# A nanobody against NADPH-dependent F420 reductase

A helical glutamate was the landmark of this site on bacterial NADPH-dependent F420 reductase, its acidic side chain meeting both CDR1 and CDR2 of the starting nanobody. The third binding loop, CDR3, lay along a neighbouring loop of the target.

Target sequence: MQSWLPEARVVKTLNQVGAEIMADTSGFPVPPVQFMASNDDKAKQVVAALLTDLGFDPLDAGDLTKARLLEPFALTWINQALMQGKGRDWAFGAMSRAGQ

Starting nanobody: QVQLQESGGGLVQAGGSLRLSCAASGTLDSILVLGWYRQAPGKERELVAGITRDLYTIYADSVKSRFTISRDNAKNTVYLQMNSLKPEDTAVYYCAAINEYTLYVAYWGQGTQVTVSS

Predicted complex (target, then binder):
Amino acid sequence: MQSWLPEARVVKTLNQVGAEIMADTSGFPVPPVQFMASNDDKAKQVVAALLTDLGFDPLDAGDLTKARLLEPFALTWINQALMQGKGRDWAFGAMSRAGQ
Amino acid sequence: QVQLQESGGGLVQAGGSLRLSCAASGTLDSILVLGWYRQAPGKERELVAGITRDLYTIYADSVKSRFTISRDNAKNTVYLQMNSLKPEDTAVYYCAAINEYTLYVAYWGQGTQVTVSS
């Protein structure tokens, strides 16, 4: 996905959900989170709008140096889905306290 | 496309060690995890160990502390050091490449047999 952005703009978003959730986010009480890391703020705005339209909660993780943090986050999903028996039909959500 | 080629399987007595290798070739741009699945007779394939581009690792609970995954990025080769082997480790071991967007295995190796005799 990120390698297909035109004009050598790179937005790193590591998938924190499985393929079926990427295709259909309906049925979740809050939008699933998708982090974005990029040195290109305009490209992040474009990706954020796309992710919002697809039913995700896009979270800006900062510049590309933050992309390495998203790898263990994705491994946490893999652990729960594949090793701890949760399966693939779930996602992380970000919840803020009321009044924010 | 990615091609994965395993080597290093064989027959070993319980308590012994084996080291599996997986040479990856092709474009790894969309691969989050290179790793090892295994399939014991009558069971489904299960993820045993995985390693990311930046060398973060994950292990199944059943092999933690006995197995060590490592990656040589210069050779695009992944290794699984298997120590203190038990008969229940007997399986076909598959190298696997997990896509970073779908989190499904996008590419499989052909598999290598590991047999641990009691």

All structures and outcomes here were computed, each effect coming from a comparison of predicted interfaces with nothing measured. Numbering is sequential along each chain and follows no antibody scheme. A script made each candidate from the running best, initially the starting nanobody.

## CDR2 and CDR3 at the helix and loop

The first candidate changed the binder's Tyr56 to Pro and Tyr59 to Gln. Tyr56 had hydrogen-bonded to the target's Arg68 and rested against Arg68, Glu71 and Pro72, while Tyr59 only grazed its Met83. The pair was predicted to diminish binding greatly. Pro56 merely brushed the target's Leu75, Gln59 stayed marginal, and the binder's Thr52 and Ile58 also lost packing. Proline may have distorted CDR2, though the two replacements were not separated.

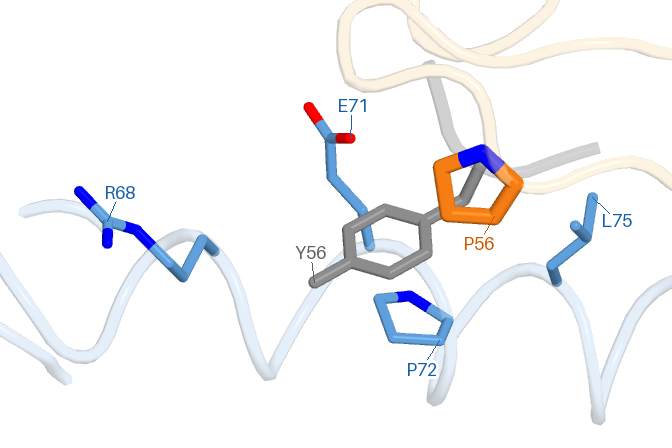
Tyr56 to Pro, with the old side chain gray, the new one orange, and the target's Arg68, Glu71, Pro72 and Leu75 blue. Throughout, dashed lines are the polar contacts of just the one model drawn; the discussion ignores those that don't recur across predictions.

In CDR3, Tyr101 to Phe came with Tyr104 to Gln. Tyr101 had a backbone hydrogen bond to the target's Asn15, and Tyr104 lay against its Ala19 and Arg88. Predicted binding was about the same. Phe101 kept the bond, which needs no tyrosine hydroxyl, and Gln104 retained the Ala19 contact alone.

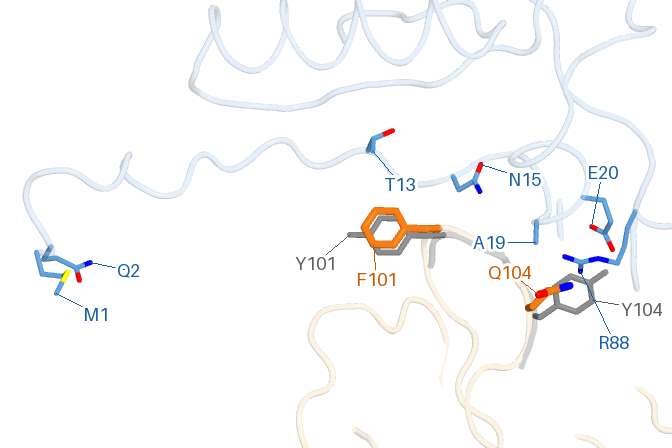
Tyr101 to Phe and Tyr104 to Gln, beside the target's Asn15, Ala19 and Arg88.

Another candidate changed the binder's Asp54 to Glu and Tyr104 to Arg. Asp54 had touched the target's Glu71 and formed a backbone hydrogen bond to it despite their like charges, while Tyr104 met Ala19 and Arg88. The pair was expected neither to help nor to hurt. Glu54 formed a salt bridge with the target's Arg68, and Arg104 another with its Glu20. Nearby like charges, Glu71 and Arg88 respectively, may have offset these gains.

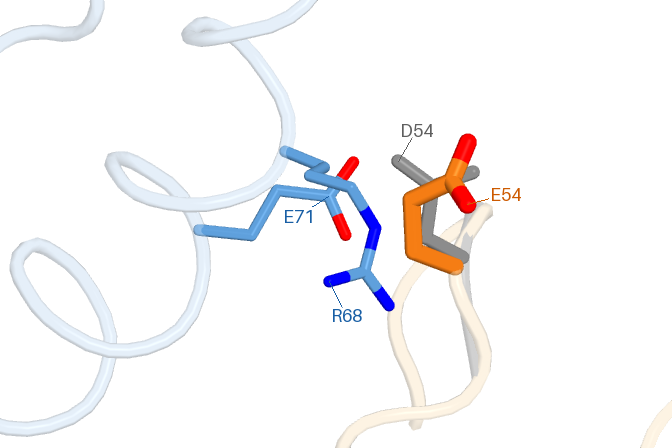
Asp54 to Glu, with the target's Arg68 and Glu71.

Asp54 to Glu was then tried alone, again beside the target's Glu71. Predicted binding hardly moved. The longer side chain reached the target's Arg68, this time without a salt bridge, and its charge remained close to Glu71.

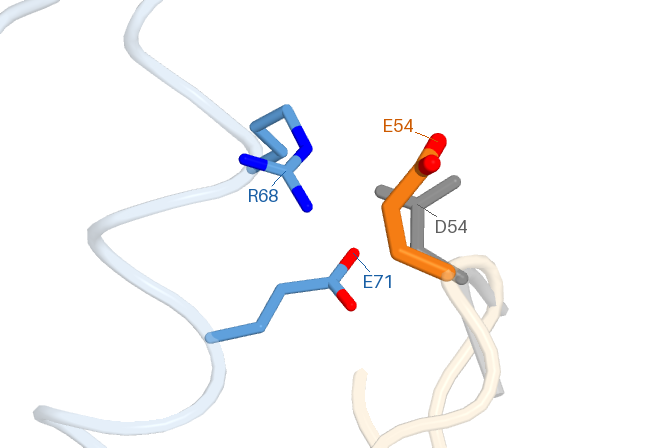
Asp54 to Glu as a single replacement, near the target's Arg68 and Glu71.

The binder's Tyr56 to Asn and Tyr101 to Thr replaced the ring lying on the target's Arg68, Glu71 and Pro72 and the residue bonded to its Asn15. This candidate was predicted to bind more weakly. Asn56 hydrogen-bonded to Glu71 but lost the ring's packing and the Arg68 bond. Thr101 kept its backbone bond, making position 56 the likelier cause.

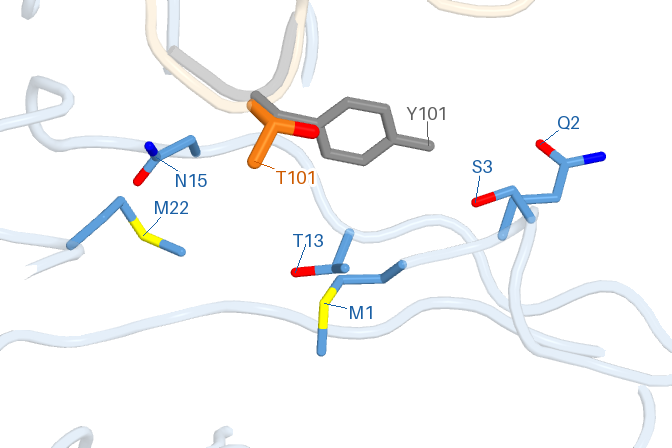
Tyr101 to Thr, with the target's Thr13, Asn15 and Met22.

Within CDR2, Asp54 to Asn and Tyr59 to Phe altered the acid beside the target's Glu71 and the ring grazing its Met83. No real change in binding was predicted. Asn54 exchanged the charge repulsion for an added hydrogen bond to Glu71 and touched the target's Arg68, while Phe59 stayed peripheral. The contacts did not explain why this tidier chemistry brought no gain.

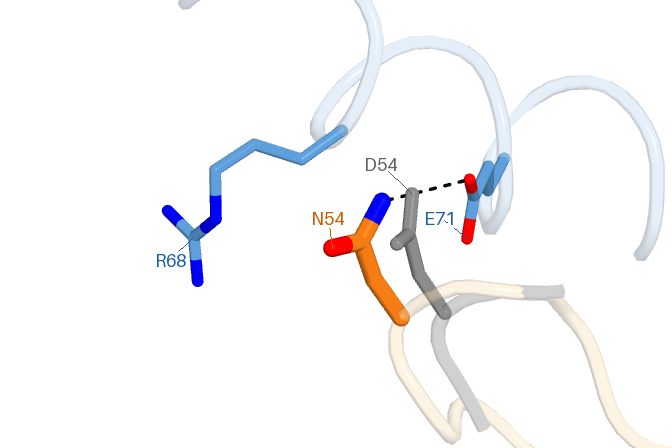
Asp54 to Asn, with the target's Arg68 and Glu71.

Asp54 to Asn was next paired with Tyr101 to Ser, at positions with backbone bonds to the target's Glu71 and Asn15. Binding was again expected to stay level. Asn54 hydrogen-bonded to the target's Arg68 and Glu71, while Ser101 lost the Asn15 bond and only skimmed its Val17 and Met22. The effects may have cancelled, or both may have been small.

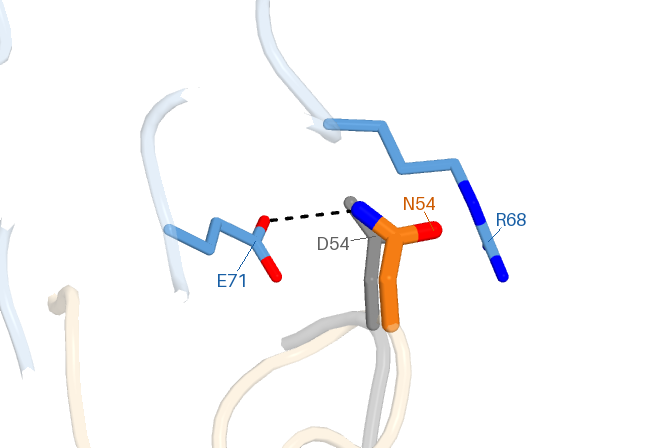
Asp54 to Asn, beside the target's Arg68 and Glu71.

## Around the target's Leu75 and Asn15

The binder's Leu32 to Tyr and Thr52 to Lys came together. Leu32 had touched the target's Leu14 and Glu71, and Thr52 had hydrogen-bonded to Glu71 while resting against it and Leu75. This candidate was predicted to bind far more weakly. It could not be placed reliably on the target, so its contacts were unknown. One or both larger side chains may have crowded the helix.

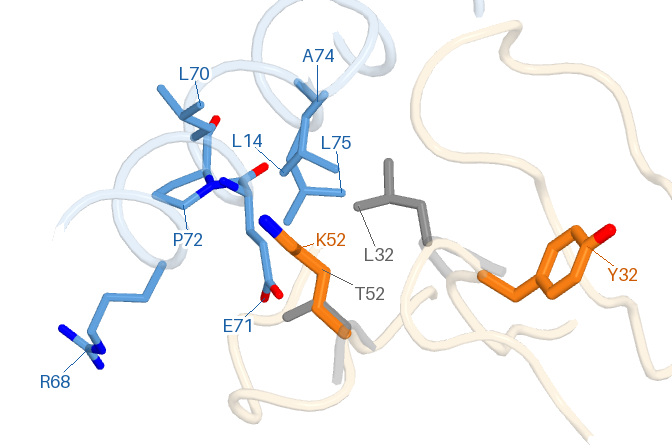
Thr52 to Lys and Leu32 to Tyr, laid onto the earlier design's pose near the target's Leu14, Glu71 and Leu75.

Tyr56 to Ile and Tyr59 to Ser removed the binder's ring on the target's Arg68, Glu71 and Pro72, along with the ring near its Met83. The pair was expected to hurt. Ile56 met the target's Pro72 and Leu75 but could not hydrogen-bond to Arg68, and the binder's Asp54 lost its backbone bond to Glu71. Ser59 remained marginal. Nonpolar packing apparently did not make up for the lost polar contacts.

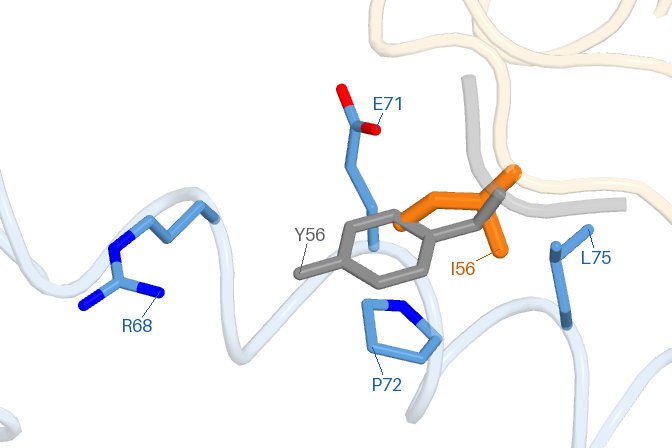
Tyr56 to Ile, with the target's Arg68, Glu71, Pro72 and Leu75.

In CDR3, Tyr101 to Phe and Thr102 to Asp changed residues with backbone bonds to the target's Asn15 and Ala19. Predicted binding was essentially unaltered. Both bonds survived, and Phe101 added contact with the target's Met22. This stretch probably tolerated new side chains because it engaged the target largely through backbone.

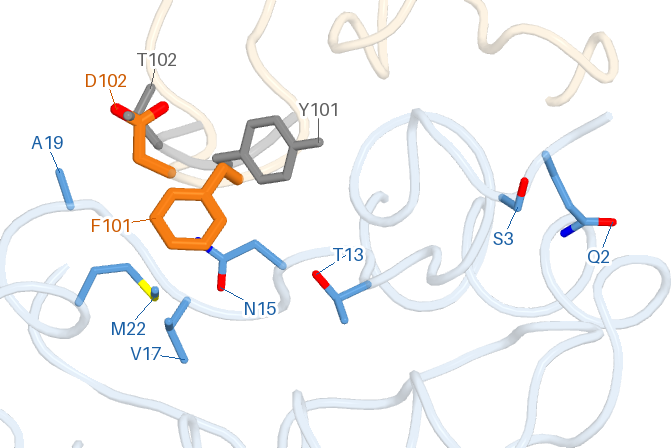
Tyr101 to Phe and Thr102 to Asp, with the target's Asn15, Ala19 and Met22.

Ile58 to Tyr was combined with Tyr101 to Ser. The binder's Ile58 had nestled against the target's Leu75, Asn79 and Met83, and Tyr101 had bonded to its Asn15. The replacements were predicted to diminish binding. Tyr58 gained a hydrogen bond to Asn79, but both it and the binder's Leu47 lost Met83, which now met the binder's Ala60 and Asp61. Ser101 kept its bond, so a poorly fitting ring at 58 seemed the likelier cause.

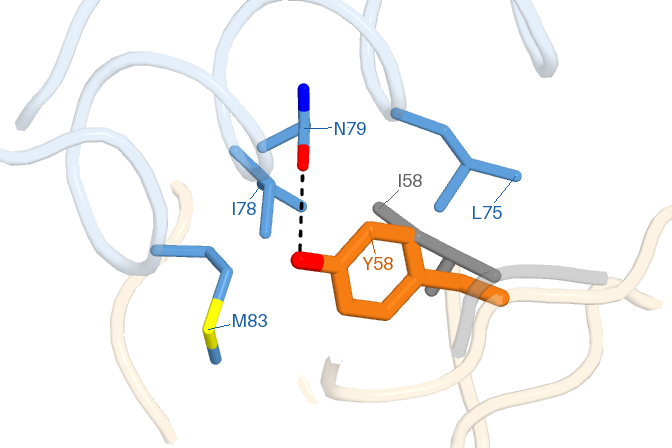
Ile58 to Tyr, with the target's Leu75, Ile78, Asn79 and Met83.

Ile58 to Leu, on that same patch, came with Asp54 to Asn beside the target's Glu71. This candidate was predicted to bind about as well as the running best. Leu58 preserved the isoleucine's contacts and added the target's Ile78, while Asn54 again hydrogen-bonded to Glu71. An aliphatic side chain of similar size seemed to suit this mostly nonpolar surface.

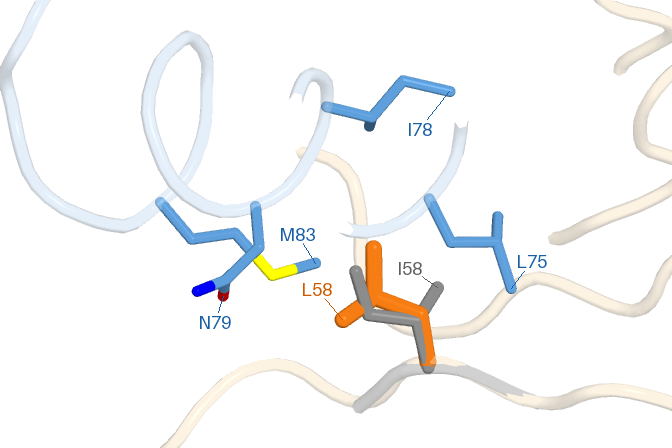
Ile58 to Leu, with the target's Leu75, Ile78, Asn79 and Met83.

Asp54 to Arg and Ile58 to Phe revisited the binder's contacts with the target's Glu71 and its Leu75 patch. They were expected to hurt severely. No trustworthy arrangement of the complex emerged. Poor accommodation of a ring would agree with the Tyr58 result, but the long arginine could also have been responsible.

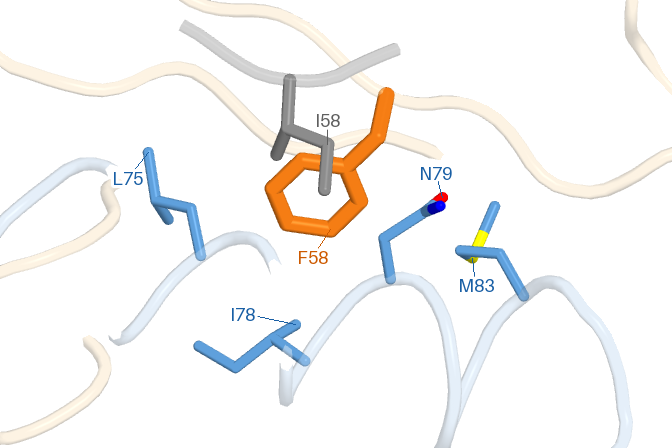
Ile58 to Phe, with the target's Leu75, Ile78, Asn79 and Met83.

## CDR3 and the target's Asn15 loop

The binder's Tyr101 to Trp enlarged the residue with a backbone bond to the target's Asn15. Binding was predicted to stay much the same. Trp101 lost that bond and leaned on the target's Thr13 instead, further suggesting a permissive position.

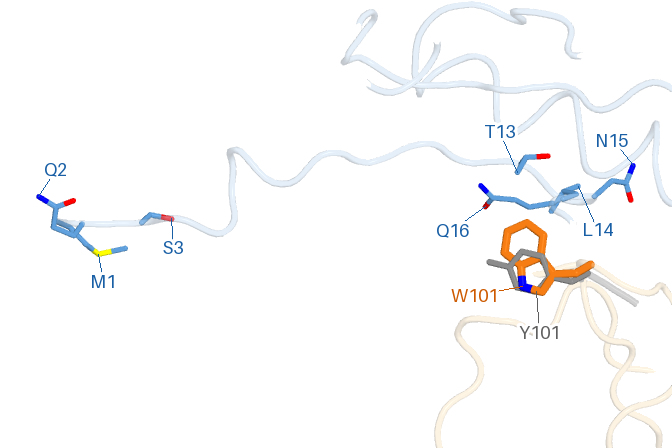
Tyr101 to Trp, with the target's Thr13, Leu14 and Asn15.

Further along CDR3, Leu103 to His accompanied Tyr104 to Leu. Leu103 had touched the target's Asn15 and Trp77, with a backbone bond to its Arg88, and Tyr104 had covered its Ala19 and Arg88. This candidate was predicted to bind more tightly and became the running best, carrying both replacements forward.

His103 hydrogen-bonded to the backbone of the target's Asn15 and Val17, fitted against Gln16, Val17, Gly18, Trp77 and Ile78, and kept the Arg88 bond. Histidine's flat, polar ring probably suited a pocket offering both nonpolar walls and backbone partners. Leu104 touched only Arg88, and elsewhere the binder's Tyr56 lost its hold on the target's Arg68.

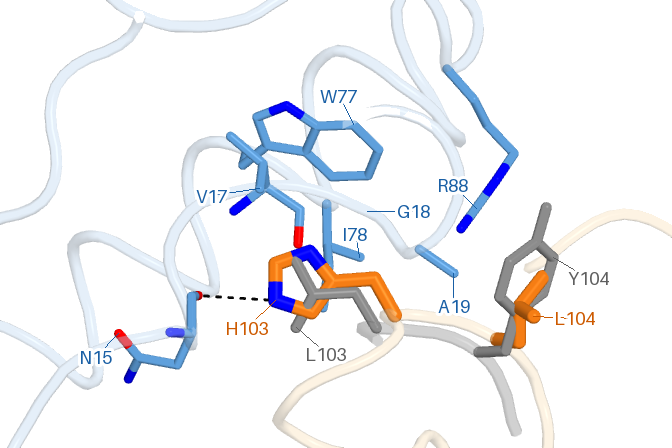
Leu103 to His and Tyr104 to Leu, with the target's Asn15, Val17, Trp77, Ile78 and Arg88.

His103 to Leu then removed the ring bonded to the target's Asn15 and Val17, leaving the binder's Leu104 in place. The reversal was predicted to diminish binding. Leucine still touched that loop and the target's Trp77 but could not make histidine's side-chain hydrogen bonds. This isolated a contribution from His103, probably through those bonds, and the histidine stayed.

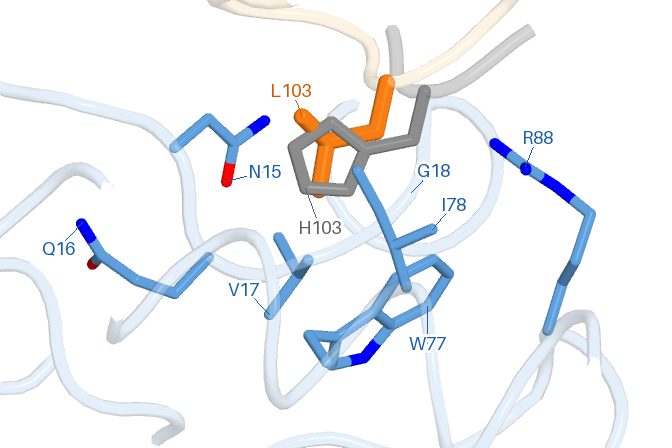
His103 to Leu, with the target's Asn15, Gln16, Val17 and Trp77.

## CDR1 and CDR2 along the helical face

In CDR1, Val33 to Met lengthened a residue that had only brushed the target's Leu75 and Ile78. It was expected to hurt. Met33 settled against Ile78, but the binder's Ile58 lost Leu75 while gaining Asn79, its Asp54 lost the backbone bond to Glu71, and its Leu47 left the target's Leu82. The extra bulk may have displaced its neighbours.

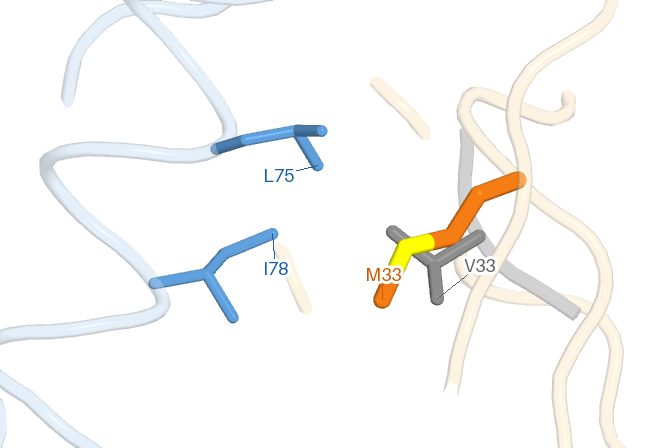
Val33 to Met, with the target's Leu75 and Ile78.

The binder's Tyr56 to Asp replaced a ring that by now rested only on the target's Pro72. It was predicted to boost binding and joined the running best. Asp56 scarcely reached the target's Pro72 and Leu75. The binder's Leu32 and Ile58 regained packing on the target's Glu71 and Asn79, while its Thr52 and Asp54 lost hydrogen bonds to Glu71, so the contacts offered no clear explanation. Earlier replacements at 56 had come with second changes and removed a bond to Arg68. With that bond already gone, the tyrosine may have been easier to spare.

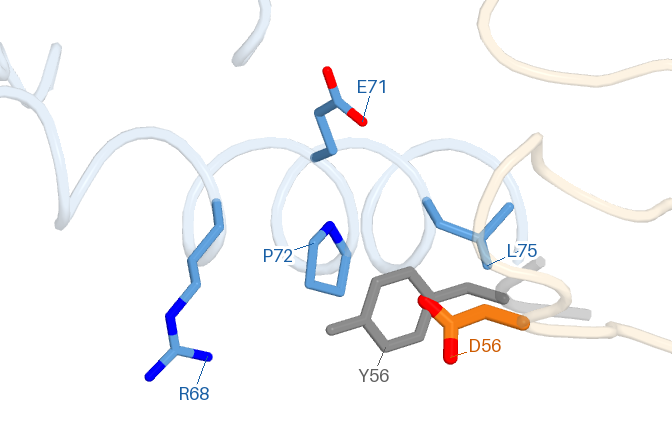
Tyr56 to Asp, with the target's Arg68, Glu71, Pro72 and Leu75.

## The whole interface

The overall best design carried Tyr56 to Asp, Leu103 to His and Tyr104 to Leu. Its interface was modelled confidently, and it was predicted to bind more tightly than the starting nanobody.

Final nanobody: QVQLQESGGGLVQAGGSLRLSCAASGTLDSILVLGWYRQAPGKERELVAGITRDLDTIYADSVKSRFTISRDNAKNTVYLQMNSLKPEDTAVYYCAAINEYTHLVAYWGQGTQVTVSS

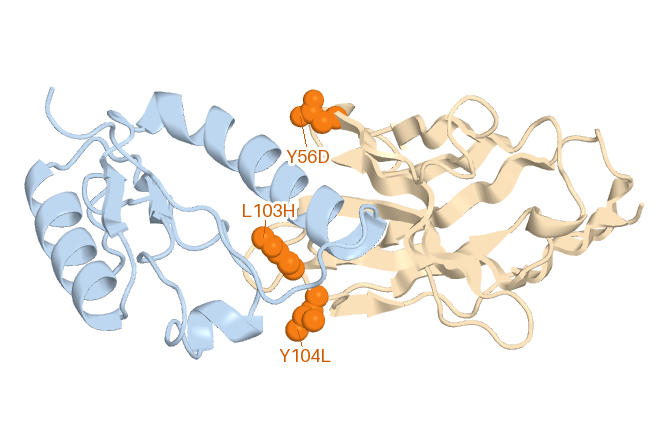
The final complex, with the target pale blue, the binder pale orange, and side chains that differ from the start as orange spheres.

In CDR3, the predictions favored histidine at binder position 103, where it could bond to the target's loop backbone while lying against Trp77 and Ile78. The binder's Glu100, never varied, kept a salt bridge with the target's Lys12. Positions 101, 102 and 104 appeared tolerant, and Leu104 had no demonstrated benefit of its own.

Along the helix, the predictions favored isoleucine or leucine at binder position 58, valine over methionine at 33, and aspartate over tyrosine at 56, the last tested only alongside the revised CDR3. Aspartate, glutamate and asparagine served about equally at 54. The main thing to avoid appeared to be extra bulk against this face: candidates with rings at 58, one also bearing Arg54, or with Tyr32 and Lys52 together were all predicted to bind more weakly. So were those with proline, asparagine or isoleucine at 56, although in all these paired candidates no single replacement could be blamed with certainty.